Interviewer: The target is the TetR C-terminal Proteobacteria type domain-containing transcriptional regulator from Polystyrenella longa.

Target sequence: MILETLISESVRLEEVARFYFQKVLVPTRRMFKRFVKKGIDKGEFRDTPIVNEPIVIVGPALMAAVWKLKFENAEKLNTIRWIEAYFDLVIQGLQNTDQT

Starting minibinder: MLSERERYAEAVVRFKRRVKRLLRPGADDEDDEREVGRVAFAALQPIGLADVPEDLLERLEEIDDPDEAVEFVRENIGDDD

Backbone model:
């Protein structure tokens, strides 16, 4: 019974993660790469290695979604603080704001 | 007086709007703008809007103004008709 429950929850999480990966993460990664490249070309973003590895932008959103799905019983995710920090990290990491 | 869901929706739409402005010059960018908005919403909605019915999420996805998103959530998600 306990082992069956753990296996069932593991399979359910894997299915959700696969759906999220294929339907959300992959298109998001592709689009963020285009987004970052356009921002660099327009001079809005600094010339940043993020254009070559956009998973660093997408990964935290995936982790937060997994947190909501799997870890909420252990500790509730403060979604407002999370999205505010996420937005700040992404924009600050991309913006061409390095001025004297 | 914004609820947690209202604040989250506002933040997502504000982020979407910022991203779309960065892509905006040129006629060929309209398809990119729509796709960026849809993809950004899809990536972020499960984090703070997972309890919202899918038909309402589809309507919220089309909203580009953060204040309108707050009004939509207030009017449509807290009450059953």
């Amino acid at each position: 019974m306990i082992l069956e429950t753990l296996i069932s929850e593991s399979v359910r999480l894997e299915e959700v993660a696969r759906f999220y990966f294929q339907k959300v993460l992959v298109p998001t990664r592709r689009m963020f790469k285009r987004f970052v490249k356009k921002g660099i070309d327009k001079g809005e973003f600094r010339d940043t290695p993020i254009v070559n590895e956009p998973i660093v932008i997408v990964g935290p959103a995936l982790m937060a979604a997994v947190w909501k799905l799997k870890f909420e019983n252990a500790e509730k995710l403060n979604t407002i603080r999370w999205i505010e920090a996420y937005f700040d990290l992404v924009i600050q990491g991309l913006q061409n704001t390095d001025q004297t | 007086m914004l609820s947690e869901r209202e604040r989250y929706a506002e933040a997502v739409v504000r982020f979407k709007r910022r991203v779309k402005r960065l892509l905006r010059p040129g006629a060929d960018d309209e398809d990119d703008e729509r796709e960026v908005g849809r993809v950004a919403f899809a990536a972020l909605q499960p984090i703070g809007l997972a309890d919202v019915p899918e038909d309402l999420l589809e309507r919220l996805e089309e909203i580009d103004d953060p204040d309108e998103a707050v009004e939509f959530v207030r009017e449509n998600i807290g009450d059953d008709d």

Designer: All the structures and binding effects here are computed, not measured.

Interviewer: Does mutating the binder's glutamate 4 to tyrosine, leucine 23 to tryptophan and proline 25 to alanine hurt binding?

Designer: Yes, predicted binding suffers badly. In the starting design, Glu4 forms a salt bridge with the target's Lys76, Leu23 rests against its Phe35 and Lys38, and Pro25 meets its Lys42. The variant has no reliable placement on the target, and I can't single out a culprit.

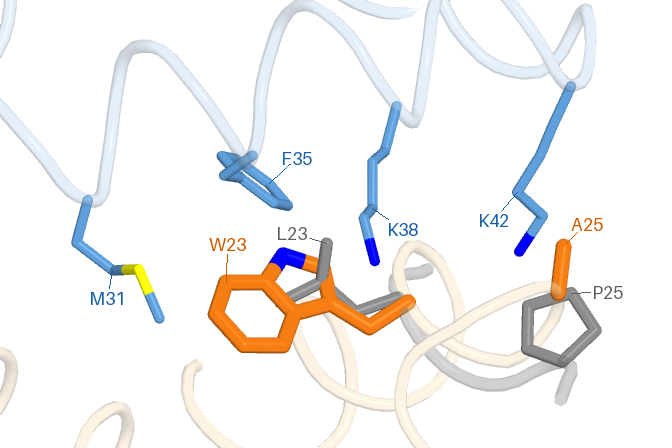
Leucine 23 to tryptophan and proline 25 to alanine, overlaid on the earlier pose near Phe35, Lys38 and Lys42, with old side chains gray, new ones orange and target residues blue. These views use one predicted model apiece and draw its polar contacts as dashes; the text follows the consensus of the predictions, so the two can differ.

Interviewer: Should I expect arginine 14 to glutamate, leucine 22 to isoleucine and glutamate 35 to tryptophan to leave binding intact, or change it?

Designer: Expect it to stay intact. Binder position 14 has no lasting target contact either way, and Ile22 keeps leucine's hydrophobic contact with the target's Phe45. Trp35 still touches the target's Met31 and lies against Arg34 in place of a salt bridge. The binder's Phe15 loses the target's Val90. With no net gain, the starting sequence remains the working design.

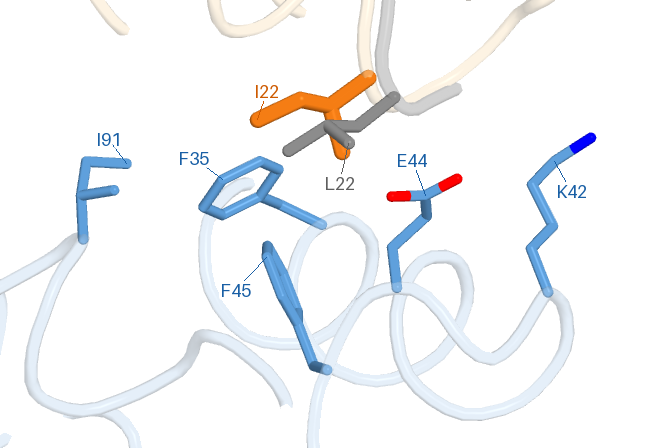
Leucine 22 to isoleucine, beside the target's Phe35, Phe45 and Ile91.

Interviewer: What would you anticipate from glutamate 10 to arginine, leucine 22 to alanine and isoleucine 47 to leucine?

Designer: A steep predicted decline. The binder's Glu10 has no steady partner, but Leu22 covers the target's Phe45, and Ile47 nestles among its Ala61, Ala64, Ala65, Thr79 and Trp82. The variant finds no convincing pose. Either hydrophobic contact might be the sensitive one.

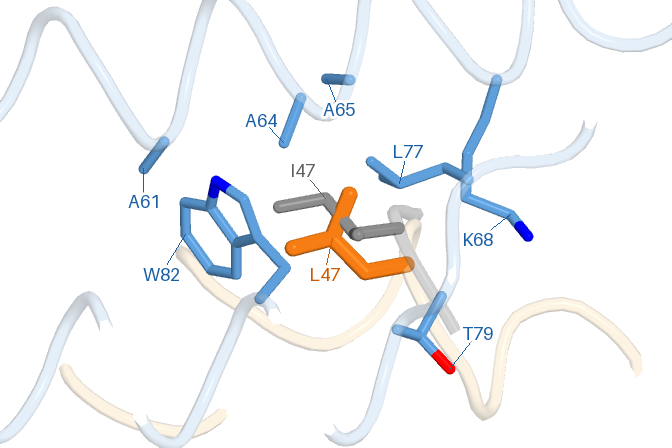
Isoleucine 47 to leucine, among the target's Ala61, Ala64, Ala65 and Trp82.

Interviewer: Should a variant with valine 19 to glutamine, leucine 22 to aspartate and alanine 42 to methionine bind worse than the working design?

Designer: Yes, much worse in the prediction. The binder's Val19 and Leu22 lie against the target's Phe35 and Phe45 respectively, while Ala42 makes no consistent contact. Polar or charged groups plausibly suit those aromatic rings poorly, but the mutations come together and leave no trustworthy pose to inspect.

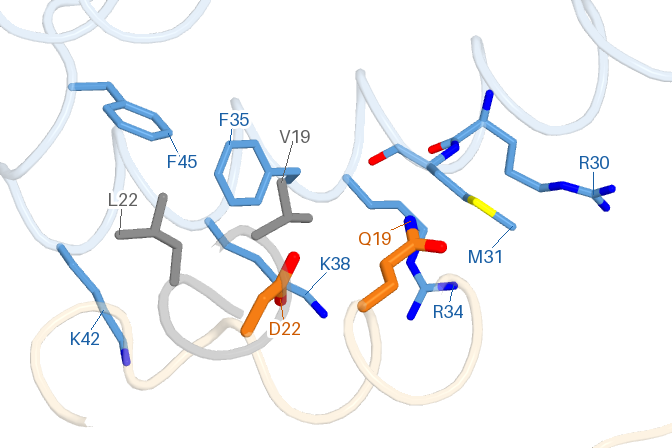
Leucine 22 to aspartate and valine 19 to glutamine, near the target's Phe35 and Phe45.

Interviewer: Choose one label for glutamate 4 to tyrosine alone: beneficial, detrimental or neutral.

Designer: Detrimental, and strongly so in the model. Tyrosine lacks the charge that pairs with the target's Lys76, and the binder no longer settles into a clear position. The lost charge or the added bulk could be responsible. This mutation alone could account for the first variant's decline.

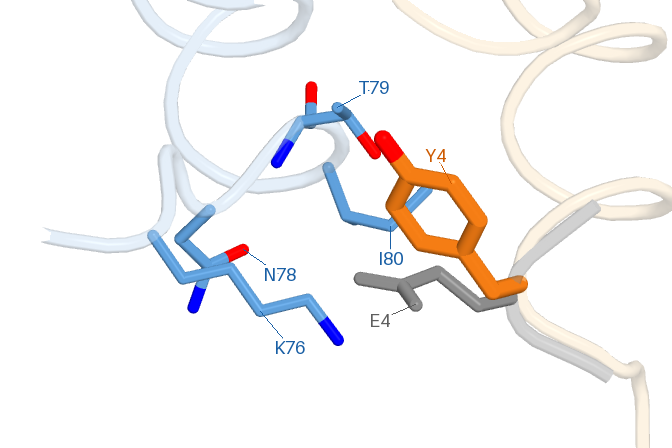
Glutamate 4 to tyrosine, overlaid on the earlier pose near the target's Lys76 and Thr79.

Interviewer: Do arginine 7 to lysine, leucine 23 to proline and valine 39 to alanine hurt binding?

Designer: Yes, the predicted damage is large, and no dependable pose remains. The original residues touch the target's Ile80, its Phe35 and Lys38, and its Met31, respectively. Proline could disrupt the binder's first helix, and alanine offers less hydrophobic surface, but their effects aren't separated.

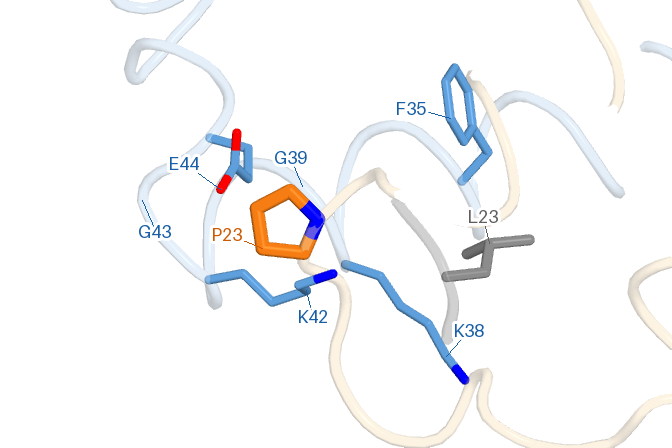
Leucine 23 to proline, overlaid on the earlier pose by the target's Phe35 and Lys38.

Interviewer: Would aspartate 29 to methionine leave binding intact, or change it?

Designer: Change it for the worse, as modelled. Asp29, in the loop after the binder's first helix, pairs with the target's Lys38. Methionine can't make that salt bridge, which may be why the placement becomes uncertain.

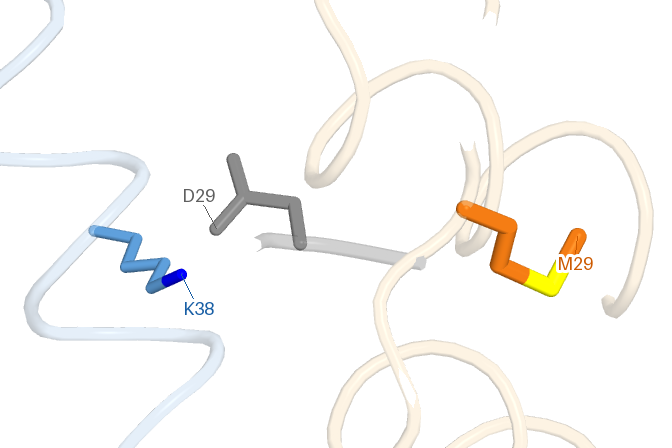
Aspartate 29 to methionine, overlaid on the earlier pose beside the target's Lys38.

Interviewer: What do you anticipate from isoleucine 47 to leucine by itself?

Designer: A sharp fall in predicted binding. The binder's Ile47 fits against the target's alanines and Trp82, whereas the leucine variant has no credible pose. The side chains are the same size but branch differently, so I infer that shape matters here, beyond hydrophobicity.

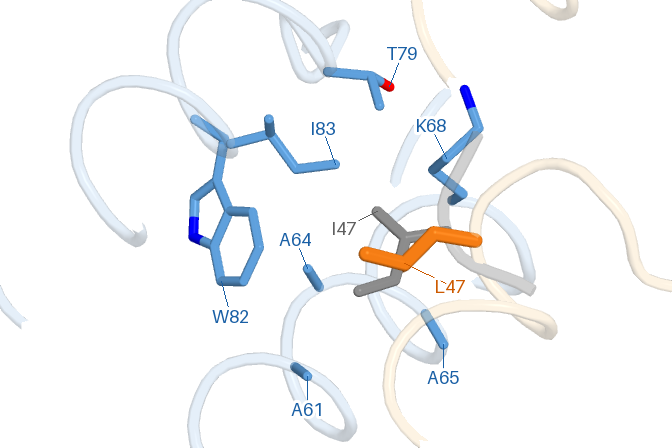
Isoleucine 47 to leucine, with the target's Ala61, Ala64, Ala65, Thr79 and Trp82.

Interviewer: Should the alanine 11 to methionine variant bind worse than the working design?

Designer: No, it is predicted to bind far better. Ala11, in the binder's first helix, touches the target's Ile83, and the longer methionine reaches Glu84 too. The pose shifts, bringing the binder's Phe15, Arg18 and Leu22 against the target's Tyr86, Phe87 and Leu94, respectively.

Meanwhile, the binder's Val19 leaves the target's Phe35, Leu23 leaves Lys38, and Glu4 loses its salt bridge, so that bridge isn't essential in this pose. Better seating along a hydrophobic surface probably outweighs those losses. This becomes the working design.

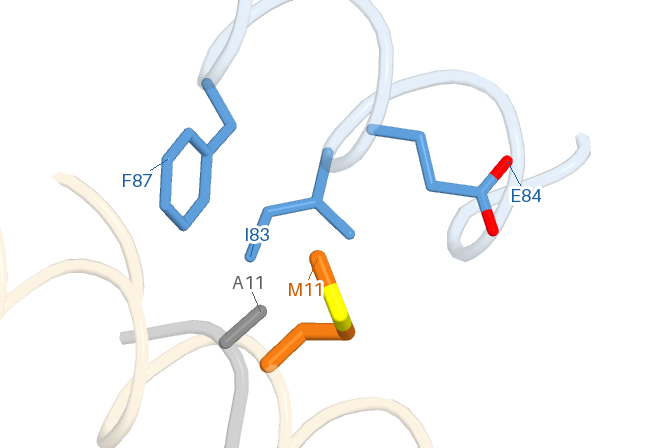
Alanine 11 to methionine, beside the target's Ile83, Glu84 and Phe87.

Interviewer: Which label fits glutamate 10 to arginine, glycine 26 to tyrosine and aspartate 80 to alanine: beneficial, detrimental or neutral?

Designer: Beneficial, by prediction. The binder's Gly26 only grazes the target, whereas Tyr26 lies against its Phe35, Lys38, Gly39 and Phe45, with a hydrogen bond to Glu44 and a backbone one to Lys38. The binder's Asp28 also gains a salt bridge with the target's Arg34, though Pro25 and Leu22 give up some contacts.

Binder positions 10 and 80 stay clear of steady contact. Tyrosine, with its ring and hydroxyl, is the likeliest contributor, but it isn't tested alone. All three mutations join the working design.

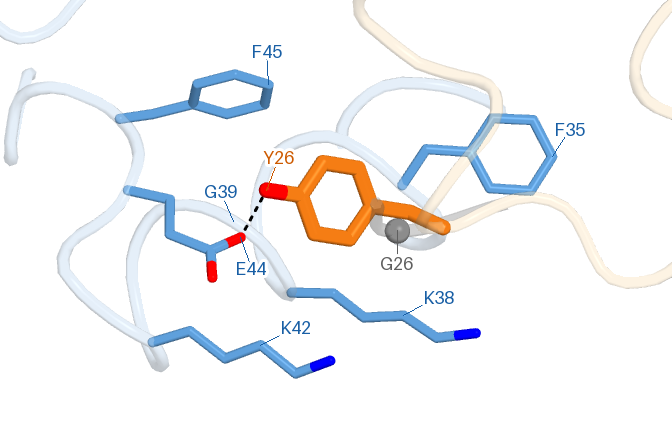
Glycine 26 to tyrosine, among the target's Phe35, Lys38, Gly39, Glu44 and Phe45.

Interviewer: Does arginine 18 to alanine hurt binding?

Designer: No, predicted binding is essentially unchanged. The binder's Arg18 touches the target's Phe87 and Ile91 and hydrogen-bonds to Gln95. Alanine keeps only Phe87, suggesting that the other contacts add little. The working design retains arginine.

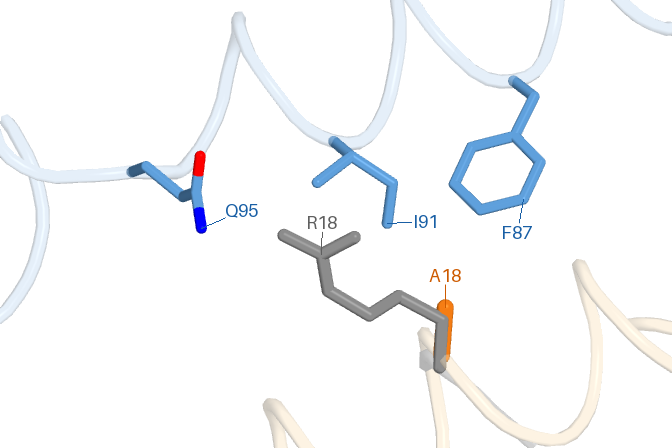
Arginine 18 to alanine, near the target's Phe87, Ile91 and Gln95.

Interviewer: Should I expect alanine 43 to tyrosine to preserve binding or change it?

Designer: Expect a change for the worse. Ala43, in the binder's second helix, touches the target's Val24 and makes a backbone hydrogen bond to Tyr20. Tyrosine keeps those, reaches Thr28, Ile57, Val58 and Tyr86, and hydrogen-bonds to Thr28. The binder's Glu35 also gains a salt bridge with the target's Arg30.

However, the binder's Phe15, Leu22 and Val39 lose the target's Val90, Leu94 and Val24, respectively. The ring may disturb the wider fit, though the contacts don't settle it. Alanine stays.

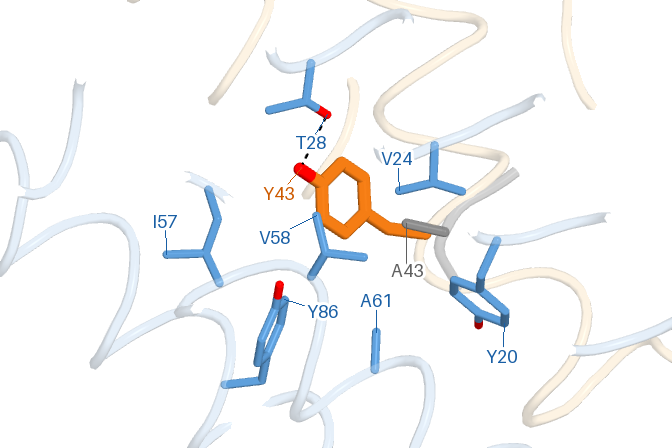
Alanine 43 to tyrosine, among the target's Tyr20, Val24, Thr28, Ile57, Val58 and Tyr86.

Interviewer: What would you anticipate from leucine 23 to valine?

Designer: Essentially no predicted change. The binder's Leu23 now spans the target's Phe35 and Phe45, and valine reaches only Phe35. Neighboring Leu22 also loses the target's Leu94. A smaller hydrophobic residue seems sufficient, but it isn't adopted.

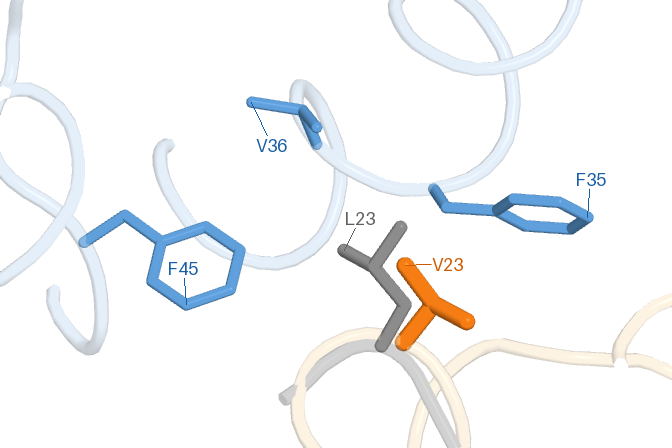
Leucine 23 to valine, beside the target's Phe35 and Phe45.

Interviewer: Should arginine 7 to glutamine bind worse than the working design?

Designer: No, it should be about the same in the model. Both side chains lean on the target's Ile80, so that contact apparently needs no positive charge. The working design is unchanged.

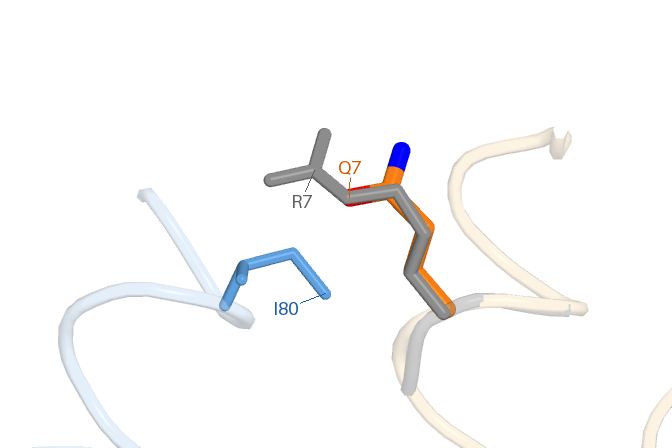
Arginine 7 to glutamine, next to the target's Ile80.

Interviewer: Is alanine 42 to glycine beneficial, detrimental or neutral?

Designer: Neutral, as computed. The binder's Ala42 now rests on the target's Phe19, while glycine only brushes Phe19, Tyr20 and Val24. The binder's Leu22 again slips off the target's Leu94. The methyl group seems dispensable, but removing it gains nothing, so it stays.

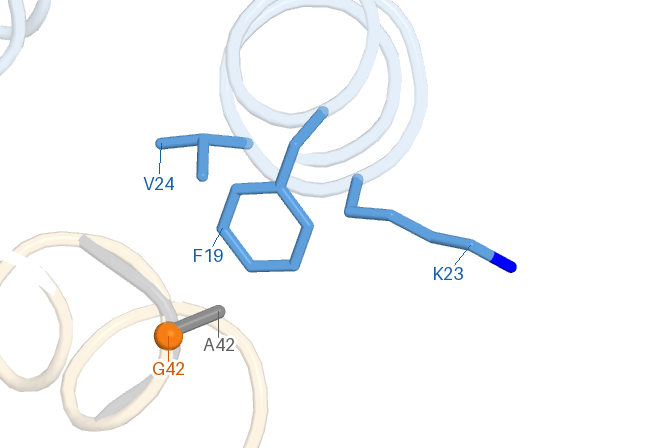
Alanine 42 to glycine, near the target's Phe19 and Val24.

Interviewer: Does leucine 44 to aspartate hurt binding?

Designer: Yes, predicted binding drops severely. Leu44, in the binder's second helix, sits against the target's Trp82, Ile83 and Tyr86. Aspartate loses these and touches Ala65 instead. A short, charged side chain probably can't substitute in so hydrophobic a spot.

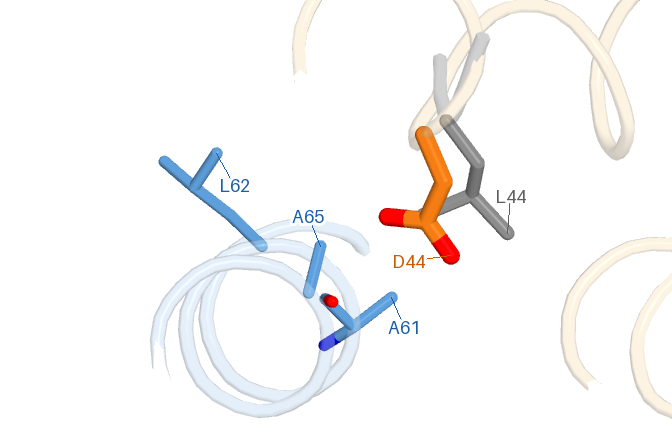
Leucine 44 to aspartate, with the old binder overlaid on the new pose by the target's Ala61, Leu62 and Ala65.

Interviewer: Which design comes out best overall?

Designer: The one combining alanine 11 to methionine, glutamate 10 to arginine, glycine 26 to tyrosine and aspartate 80 to alanine. It is predicted to bind far better than the start, with a confidently modelled interface.

Final sequence: MLSERERYARMVVRFKRRVKRLLRPYADDEDDEREVGRVAFAALQPIGLADVPEDLLERLEEIDDPDEAVEFVRENIGDAD

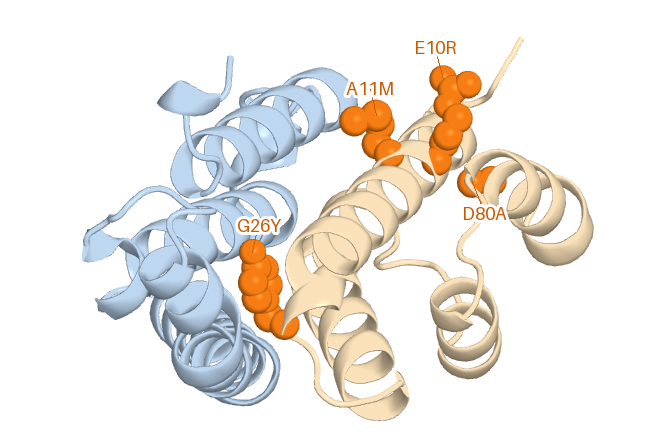
The whole final complex, with the target pale blue, the binder pale orange and side chains that differ from the start as orange spheres.

Interviewer: What does this target want from a binder?

Designer: The predictions favor well-fitted hydrophobic side chains along both contacting helices. In the first, Met11 covers the target's Ile83 and Glu84, with Tyr8 and Phe15 extending the contact along that target helix. Hydrophobic residues at binder positions 22 and 23, together with Tyr26, cover the target's Phe35 and Phe45. In the second helix, the predictions favor leucine at 44 and isoleucine at 47, both against the target's Trp82, and a small residue at 43.

Acidic binder residues around the loop suit the target's Arg34 and Lys38, while binder positions 7, 18, 23 and 42 tolerate the smaller replacements tried singly. The predictions argue against aspartate at 44, tyrosine at 43 and, at least in the starting pose, tyrosine at 4, methionine at 29 or even leucine at 47.